Reading a nanobody interface with a bacterial LysR substrate-binding domain

The target, a bacterial LysR substrate-binding domain-containing protein: MIKAEFGMIDEIDPKKDYSAYEPQNYHCIAIDDDLYLNAWWPKLLLMQTYFHSLDHPSQALARHGVTLIPPRSLPAFQEIVLSDRRINQDDQLVDLALKIQAAIDNQKFMIHYGV

The starting nanobody: QVQLVESGGGLVQAGDSLRLSCAASGRTDRIRYMAWFRQAPGKEREFVAAILLITGRTYYADSVRGRFTISKDNAKNTVNLRMNSLKSEDTAIYYCAASRRIVVRIEDFGRAEWYWGQGTQVTVSS

Folding the sequences together gives this model.
């Protein structure tokens, strides 16, 4: 409950509703929820995302439910993570940056499960 | 401790190219950056180029942008600096450096804690 989860979708299905909780399918890592609270929020609002499916354009990361992060938004998301002042004290943030980089390199969507 | 070993320095003519290499060994876990700095006689050491190992993102001083290319060996913590179109003003001792701290702006690189190699001389004659 206390942790958000981030994974990578190998092949995005434009007709699928991703709202089911299945983090094992996406190789998710867990991040303490408080890492993206007020500090990230102003920059997250500038990121285009999708809520549950590609039919529902959205912004930022949903606090509850599922956010799909398209490859075009991943560079901005990575900048937010790398710029966090806790980056040098929290290995979870480094792990997230590595996963974002893998998704960028492979042009994949990321999936985010809110709390 | 991290040990850094530079190689590839030498004497070249203006307009030539040169490749420097740096290998990191010892306690290389959590190294985030590898970089090159240089110091000409009587001048302060100045930043040349860096690569963030997590992402492969590269950073260059304005004086070398477009002429120098930093790259990493995917196998491990080894980086190269390809220096094209060398000028007499590039003459300096070039130092490999490594840091365990992530900073995202070039102006903050002076605050990154750097481990230093012993340096390799590059001399560009006209």
């Amino acid at each position: 409950m206390i942790k958000a989860e981030f994974g990578m979708i190998d092949e995005i299905d434009p007709k699928k509703d991703y709202s089911a909780y299945e983090p094992q399918n996406y190789h998710c890592i867990a991040i303490d929820d408080d890492l993206y609270l007020n500090a990230w929020w102003p920059k997250l609002l500038l990121m285009q995302t999708y809520f549950h499916s590609l039919d529902h354009p959205s912004q930022a990361l949903a606090r509850h439910g599922v956010t799909l992060i398209p490859p075009r938004s991943l560079p901005a998301f990575q900048e937010i993570v790398l710029s966090d002042r806790r980056i040098n004290q929290d290995d979870q943030l480094v792990d997230l940056a590595l996963k974002i980089q893998a998704a960028i390199d492979n042009q994949k969507f990321m999936i985010h499960y809110g709390v | 401790q991290v040990q850094l070993v530079e190689s590839g320095g030498g004497l070249v003519q203006a307009g030539d190219s040169l490749r420097l290499s740096c290998a990191a060994s010892g306690r290389t876990d959590r190294i985030r950056y590898m970089a090159w700095f240089r110091q000409a006689p009587g001048k302060e050491r100045e930043f040349v180029a860096a690569i963030l190992l997590i992402t492969g993102r590269t950073y260059y001083a304005d004086s070398v942008r477009g002429r120098f290319t930093i790259s990493k060996d995917n196998a491990k913590n080894t980086v190269n600096l390809r220096m094209n179109s060398l000028k007499s003003e590039d003459t300096a001792i070039y130092y490999c450096a490594a840091s365990r701290r992530i900073v995202v702006r070039i102006e903050d690189f002076g605050r990154a804690e750097w481990y230093w190699g012993q340096g390799t001389q590059v001399t560009v004659s006209s």

The site is a largely helical surface that mixes hydrophobic and polar side chains. At the start, the nanobody's CDR3 loop lies against target Leu82, Ile87 and Asn88, CDR2 reaches target Glu79, Leu98 and Gln101, and CDR1 pairs with target Asp91. Residues are numbered sequentially along each chain, not by an antibody scheme.

All structures and binding outcomes here are predictions drawn from modelled interfaces, not measurements. Each round makes substitutions in the nanobody and is compared with the reference, the best design so far.

1. R101E and R105F both alter CDR3, where Arg101 rests against target Asn88 and Arg105 has no stable contact. Computed binding goes down, so the starting design remains the reference. Glu101 only grazes Asn88, and Phe105 finds no partner. Looser packing at Asn88 may be the cost, though the substitutions cannot be judged separately.

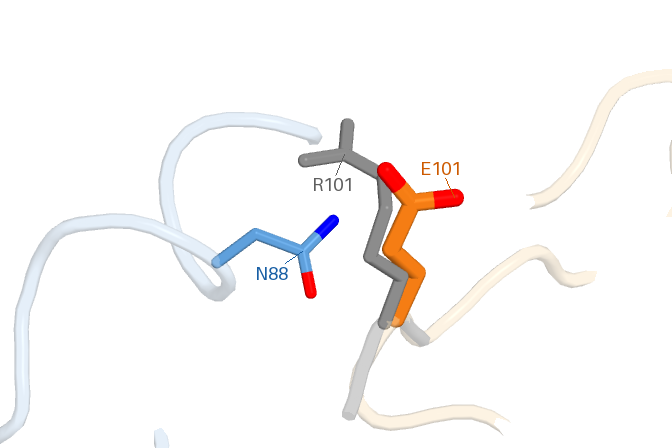
R101E beside target Asn88, with the old side chain in gray, the new one in orange and target residues in blue. These views use one predicted model apiece and draw its polar contacts as dashes; the text follows the consensus of the predictions, so the two can differ.

2. This round combines R30K, R100I, R101E and I102A. Arg30 forms a salt bridge with target Asp91, while Arg100 brushes target Asn88 and Arg101 packs against it. Ile102 lies on target Leu82 and Ile87, with a backbone hydrogen bond to Asn88. The set is predicted to be severely damaging and is dropped. No reliable binding pose emerges. Alanine may be too small to cover the hydrophobic patch, but the other substitutions could contribute.

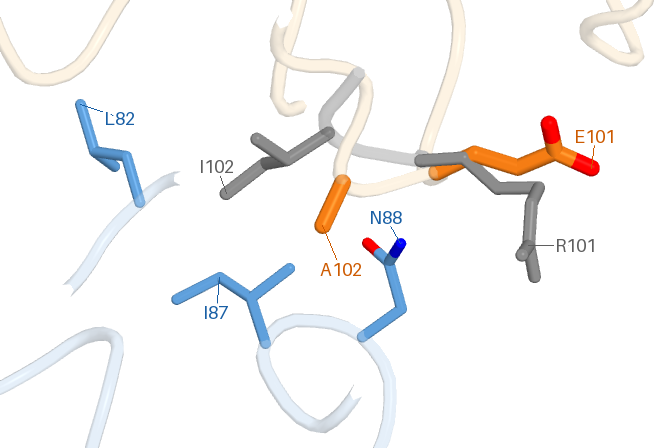
I102A and R101E near target Leu82, Ile87 and Asn88, with the variant laid onto the earlier design's pose.

3. Next come I31V, T55N, R105F and R111K. Only Thr55, in CDR2, has a steady contact, against target Gln101. The modelled interface improves, and this becomes the reference. Asn55 keeps that packing and adds a hydrogen bond to target Gln78, plausibly because its amide reaches farther than threonine's hydroxyl. The other new residues stay unengaged, and nanobody Ile102 and Val104 lose touch with target Leu82. The hydrogen bond is the visible gain, but the credit belongs to the set.

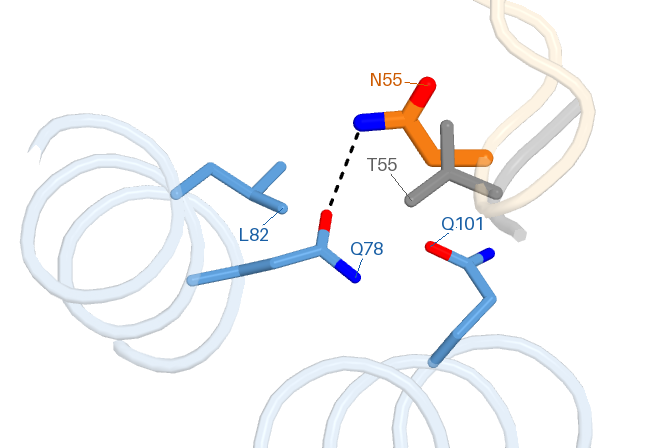
T55N with target Gln78, Leu82 and Gln101.

4. Y33S, S99T and R101E replace Tyr33 and Ser99, which have no lasting contacts, and Arg101, which leans on target Asn88. Computed binding goes up, and all are carried forward. Glu101 packs on Asn88, while Ser33 and Thr99 remain unengaged. Nanobody Ile102 and Val104 regain target Leu82, and Ile102 also reaches target Val94, suggesting that CDR3 has settled differently. R101E was also part of round 1, so its effect may depend on the accompanying residues.

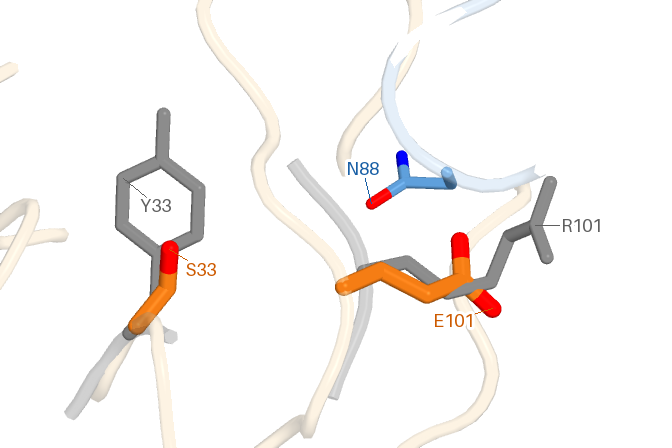
R101E and Y33S, shown with target Asn88.

5. R100N, I102L and D108K all fall in CDR3. Arg100 grazes target Asn88, and Ile102 covers target Leu82, Ile87 and Val94 while its backbone bonds to Asn88. Asp108 by now forms a salt bridge with target Arg85. The modelled interface deteriorates sharply, and the reference stands. The variant cannot be placed with confidence. Lysine would put a positive charge near Arg85, and leucine's different branching may fit less well.

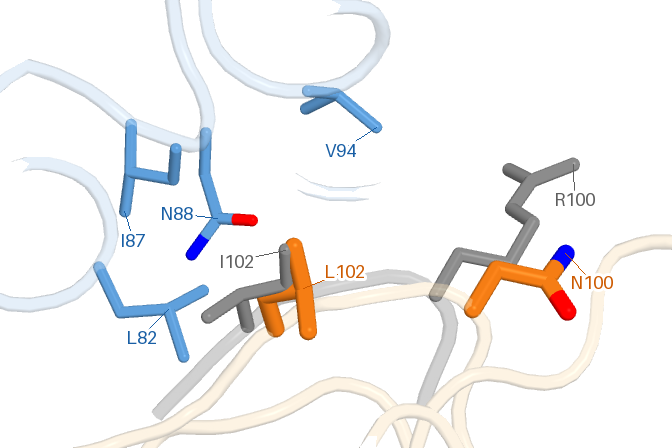
I102L and R100N near target Leu82, Ile87, Asn88 and Val94.

6. R32Y replaces an arginine that skims target Val94 and Leu98, and I102V shortens the residue lying across target Leu82, Ile87 and Val94. The pair is predicted to be advantageous and enters the reference. Tyr32 packs on Val94, while Val102 retains Ile87 and the backbone hydrogen bond to target Asn88. An aromatic ring probably suits this nonpolar surface better than a charged group, and it may take over space that the smaller valine leaves.

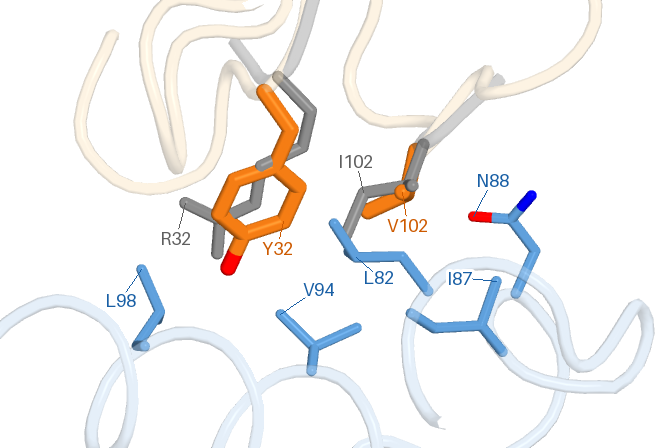
I102V and R32Y with target Leu82, Ile87, Asn88, Val94 and Leu98.

7. E101R and F105Y change Glu101, against target Asn88, and Phe105, which now rests on target Ser83 and Arg85. The pair is predicted to be tolerated, with no clear gain, so the reference is kept. Arg101 still packs on Asn88, but Tyr105 barely reaches Ser83, and nanobody Glu107 and Asp108 lose their salt bridges to Arg85. The contacts do not explain why these losses cost so little.

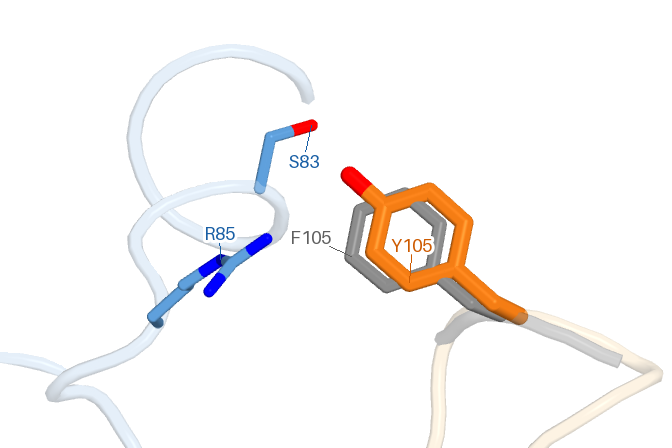
F105Y beside target Ser83 and Arg85.

8. V102N and D108E act on Val102, which meets target Ile87 and Asn88, and Asp108, the partner of target Arg85. In the model the variant scores far below the reference and is discarded. Yet Asn102 keeps the packing and backbone hydrogen bond, and Glu108 keeps the salt bridge, so the contacts alone give no explanation. One possibility is that a polar amide sheds water against Ile87 without gaining a partner in return.

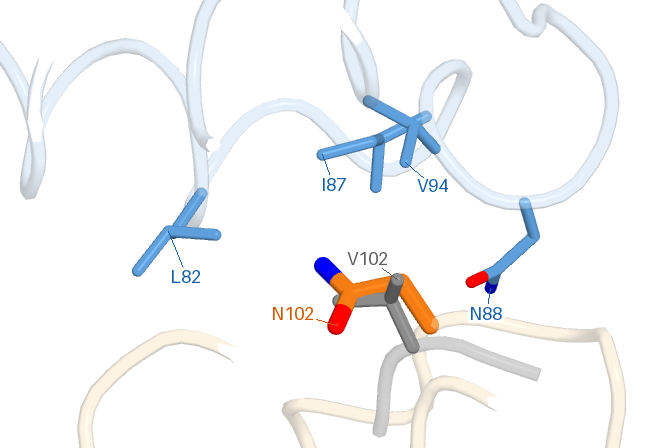
V102N among target Leu82, Ile87, Asn88 and Val94.

9. I54T and F105W replace Ile54, on target Ala97 and Leu98, and Phe105, on target Ser83 and Arg85. Computed binding goes down steeply, and neither is kept. Thr54 touches only Leu98. Trp105 preserves the phenylalanine's contacts, but salt bridges disappear between nanobody Arg30 and target Asp91 and between nanobody Glu107 and Arg85. Threonine offers less hydrophobic surface, and the larger ring may shift the loop.

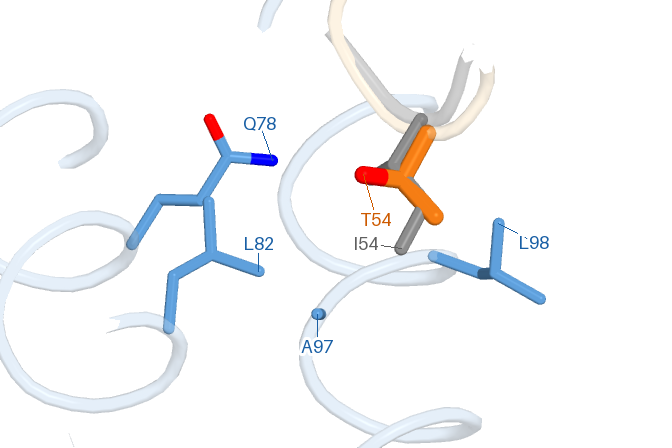
I54T with target Gln78, Leu82, Ala97 and Leu98.

10. R30K and E101R alter the residues paired with target Asp91 and Asn88, respectively. Computed binding is essentially unchanged, as is the reference. Lys30 maintains the salt bridge and Arg101 the packing. Position 30 seems to accept either positive side chain, and position 101 either charge, perhaps because Asn88 is neutral.

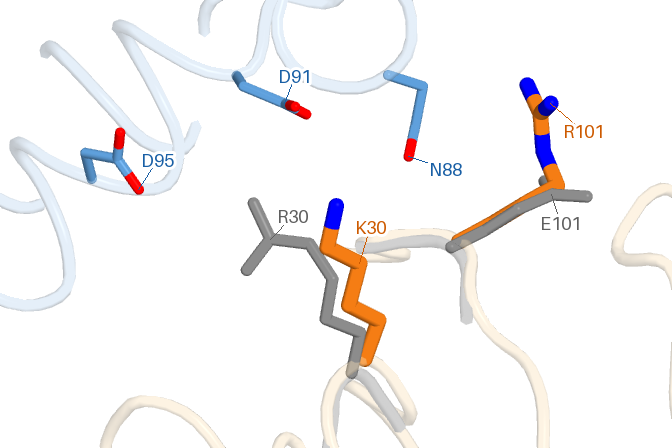
R30K and E101R with target Asn88, Asp91 and Asp95.

11. I54H, E101D and V102I are tried together. Ile54 covers target Ala97 and Leu98, Glu101 meets target Asn88, and Val102 sits at Asn88 and target Ile87. The modelled interface deteriorates badly, and the set is rejected. No dependable pose is found. Histidine may suit the hydrophobic surface poorly, and aspartate may be too short. Isoleucine served at 102 earlier, though that was before Tyr32 arrived.

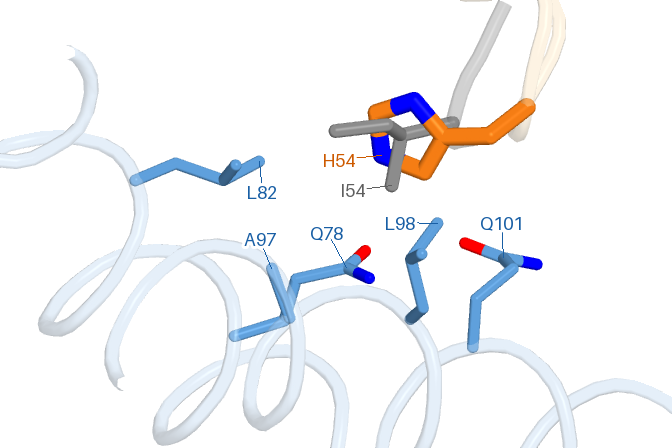
I54H near target Gln78, Leu82, Ala97, Leu98 and Gln101.

12. The substitutions here are R30K, L52V, V102H and F105H. Arg30 pairs with target Asp91, Leu52 packs on target Leu82, Val102 meets target Ile87 and Asn88, and Phe105 lies on target Ser83 and Arg85. The combination is predicted to be highly damaging, leaving the reference in place. Its pose is too uncertain to read. Since R30K was tolerated in round 10, suspicion falls on the shorter residue at 52 and the polar histidines.

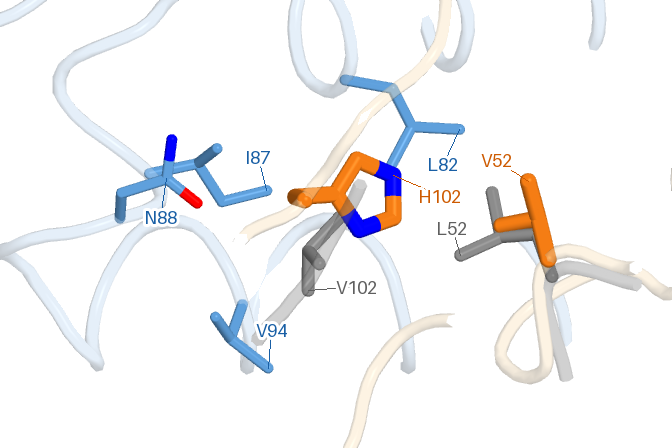
V102H and L52V near target Leu82, Ile87, Asn88 and Val94.

13. V102D, V104I and F105H rework the stretch where Val102 touches target Ile87 and Asn88, Val104 touches target Leu82, and Phe105 touches target Ser83 and Arg85. The variant scores far below the reference in the model and goes no further. Again there is no trustworthy pose. Burying a charge against Ile87 is a likely penalty, though the other substitutions may add to it.

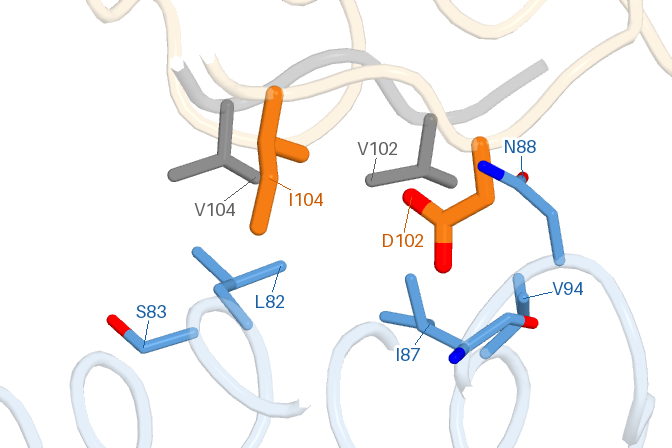
V102D and V104I near target Leu82, Ser83, Ile87, Asn88 and Val94, with the variant laid onto the earlier design's pose.

14. R57S replaces an arginine that forms a salt bridge with target Glu79, and W114Y replaces a tryptophan with no steady contact. The modelled interface improves, giving a new reference. Neither new residue engages the target, and nanobody Ile54 loses target Ala97. The contacts do not account for the gain, but the Glu79 salt bridge appears dispensable.

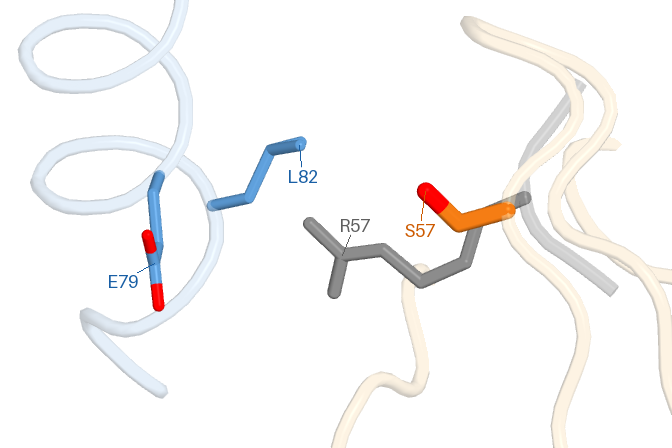
R57S with target Glu79 and Leu82.

15. N55S, E101Q and V102M change Asn55, hydrogen-bonded to target Gln78, Glu101, against target Asn88, and Val102, at Asn88 and target Ile87. Computed binding goes down, so the reference holds. Ser55 loses the hydrogen bond and only brushes target Gln101. The nanobody's new Gln101 keeps its packing, and Met102 keeps valine's contacts while adding target Ala97. Serine is probably too short for Gln78, and methionine's extra reach does not rescue the set.

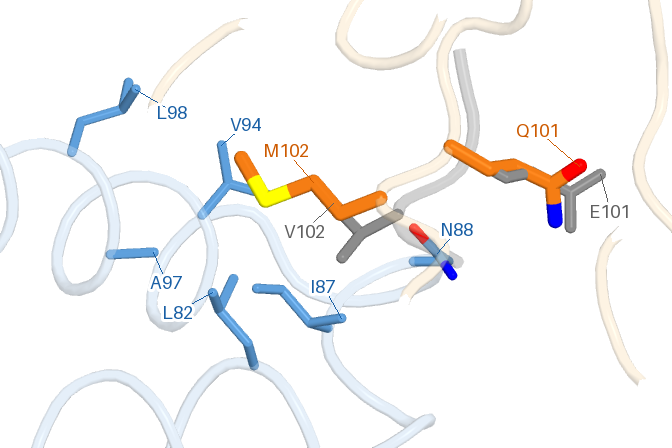
V102M and E101Q with target Leu82, Ile87, Asn88, Val94, Ala97 and Leu98.

16. L52Y and D108K replace Leu52, on target Leu82, and Asp108, paired with target Arg85. The pair is predicted to be very damaging and is not adopted. The model finds no convincing pose. As in round 5, lysine may repel Arg85, and tyrosine may also crowd Leu82.

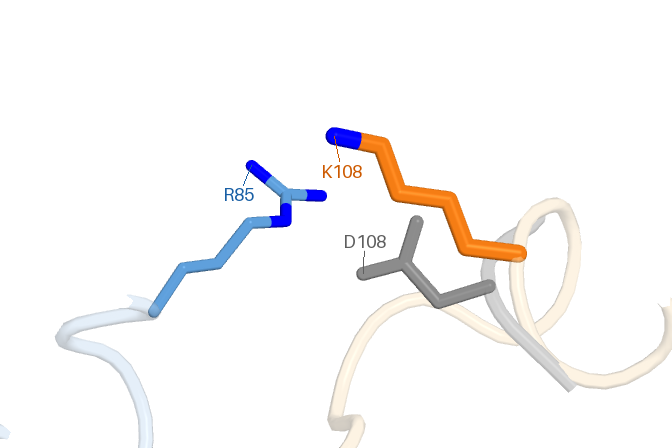
D108K beside target Arg85, with the variant laid onto the earlier design's pose.

The best design comes from round 14 and carries the substitutions of rounds 3, 4, 6 and 14. Its interface is modelled with confidence, and its predicted binding is far better than the starting nanobody's.

Its sequence: QVQLVESGGGLVQAGDSLRLSCAASGRTDRVYSMAWFRQAPGKEREFVAAILLINGSTYYADSVRGRFTISKDNAKNTVNLRMNSLKSEDTAIYYCAATREVVVFIEDFGKAEYYWGQGTQVTVSS

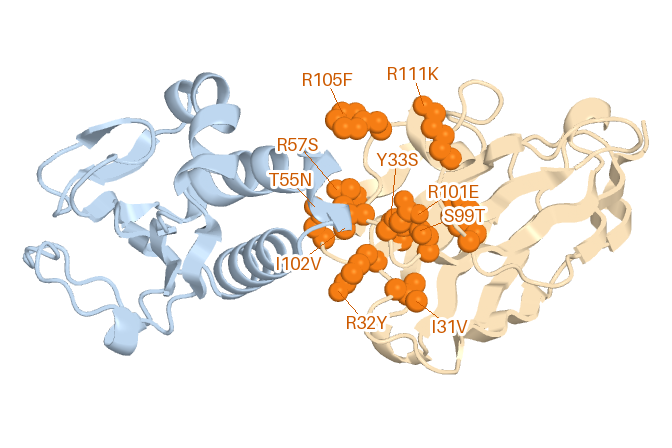
The whole final complex, with the target in pale blue, the nanobody in pale orange and side chains that differ from the start as orange spheres.

For this target, the predictions favor a close-fitting hydrophobic core. Nanobody Leu52 and Val104 cover target Leu82, Ile54 covers target Leu98, and the ring of Tyr32 covers target Val94. Nanobody position 102 is best served by a compact, branched residue such as valine, with its side chain on target Ile87 and its backbone bonded to target Asn88.

Around that core, they favor nanobody Asn55 for a hydrogen bond to target Gln78, Phe105 against target Ser83 and Arg85, and acidic Glu107 and Asp108 facing Arg85. Nanobody position 101 accepts glutamate or arginine against Asn88, and position 57 needs no salt bridge.

The predictions argue against polar or charged side chains at nanobody positions 54 and 102, a change of size at 52, and a positive charge at 108. Each was tried only alongside other substitutions, so these cautions remain inferences.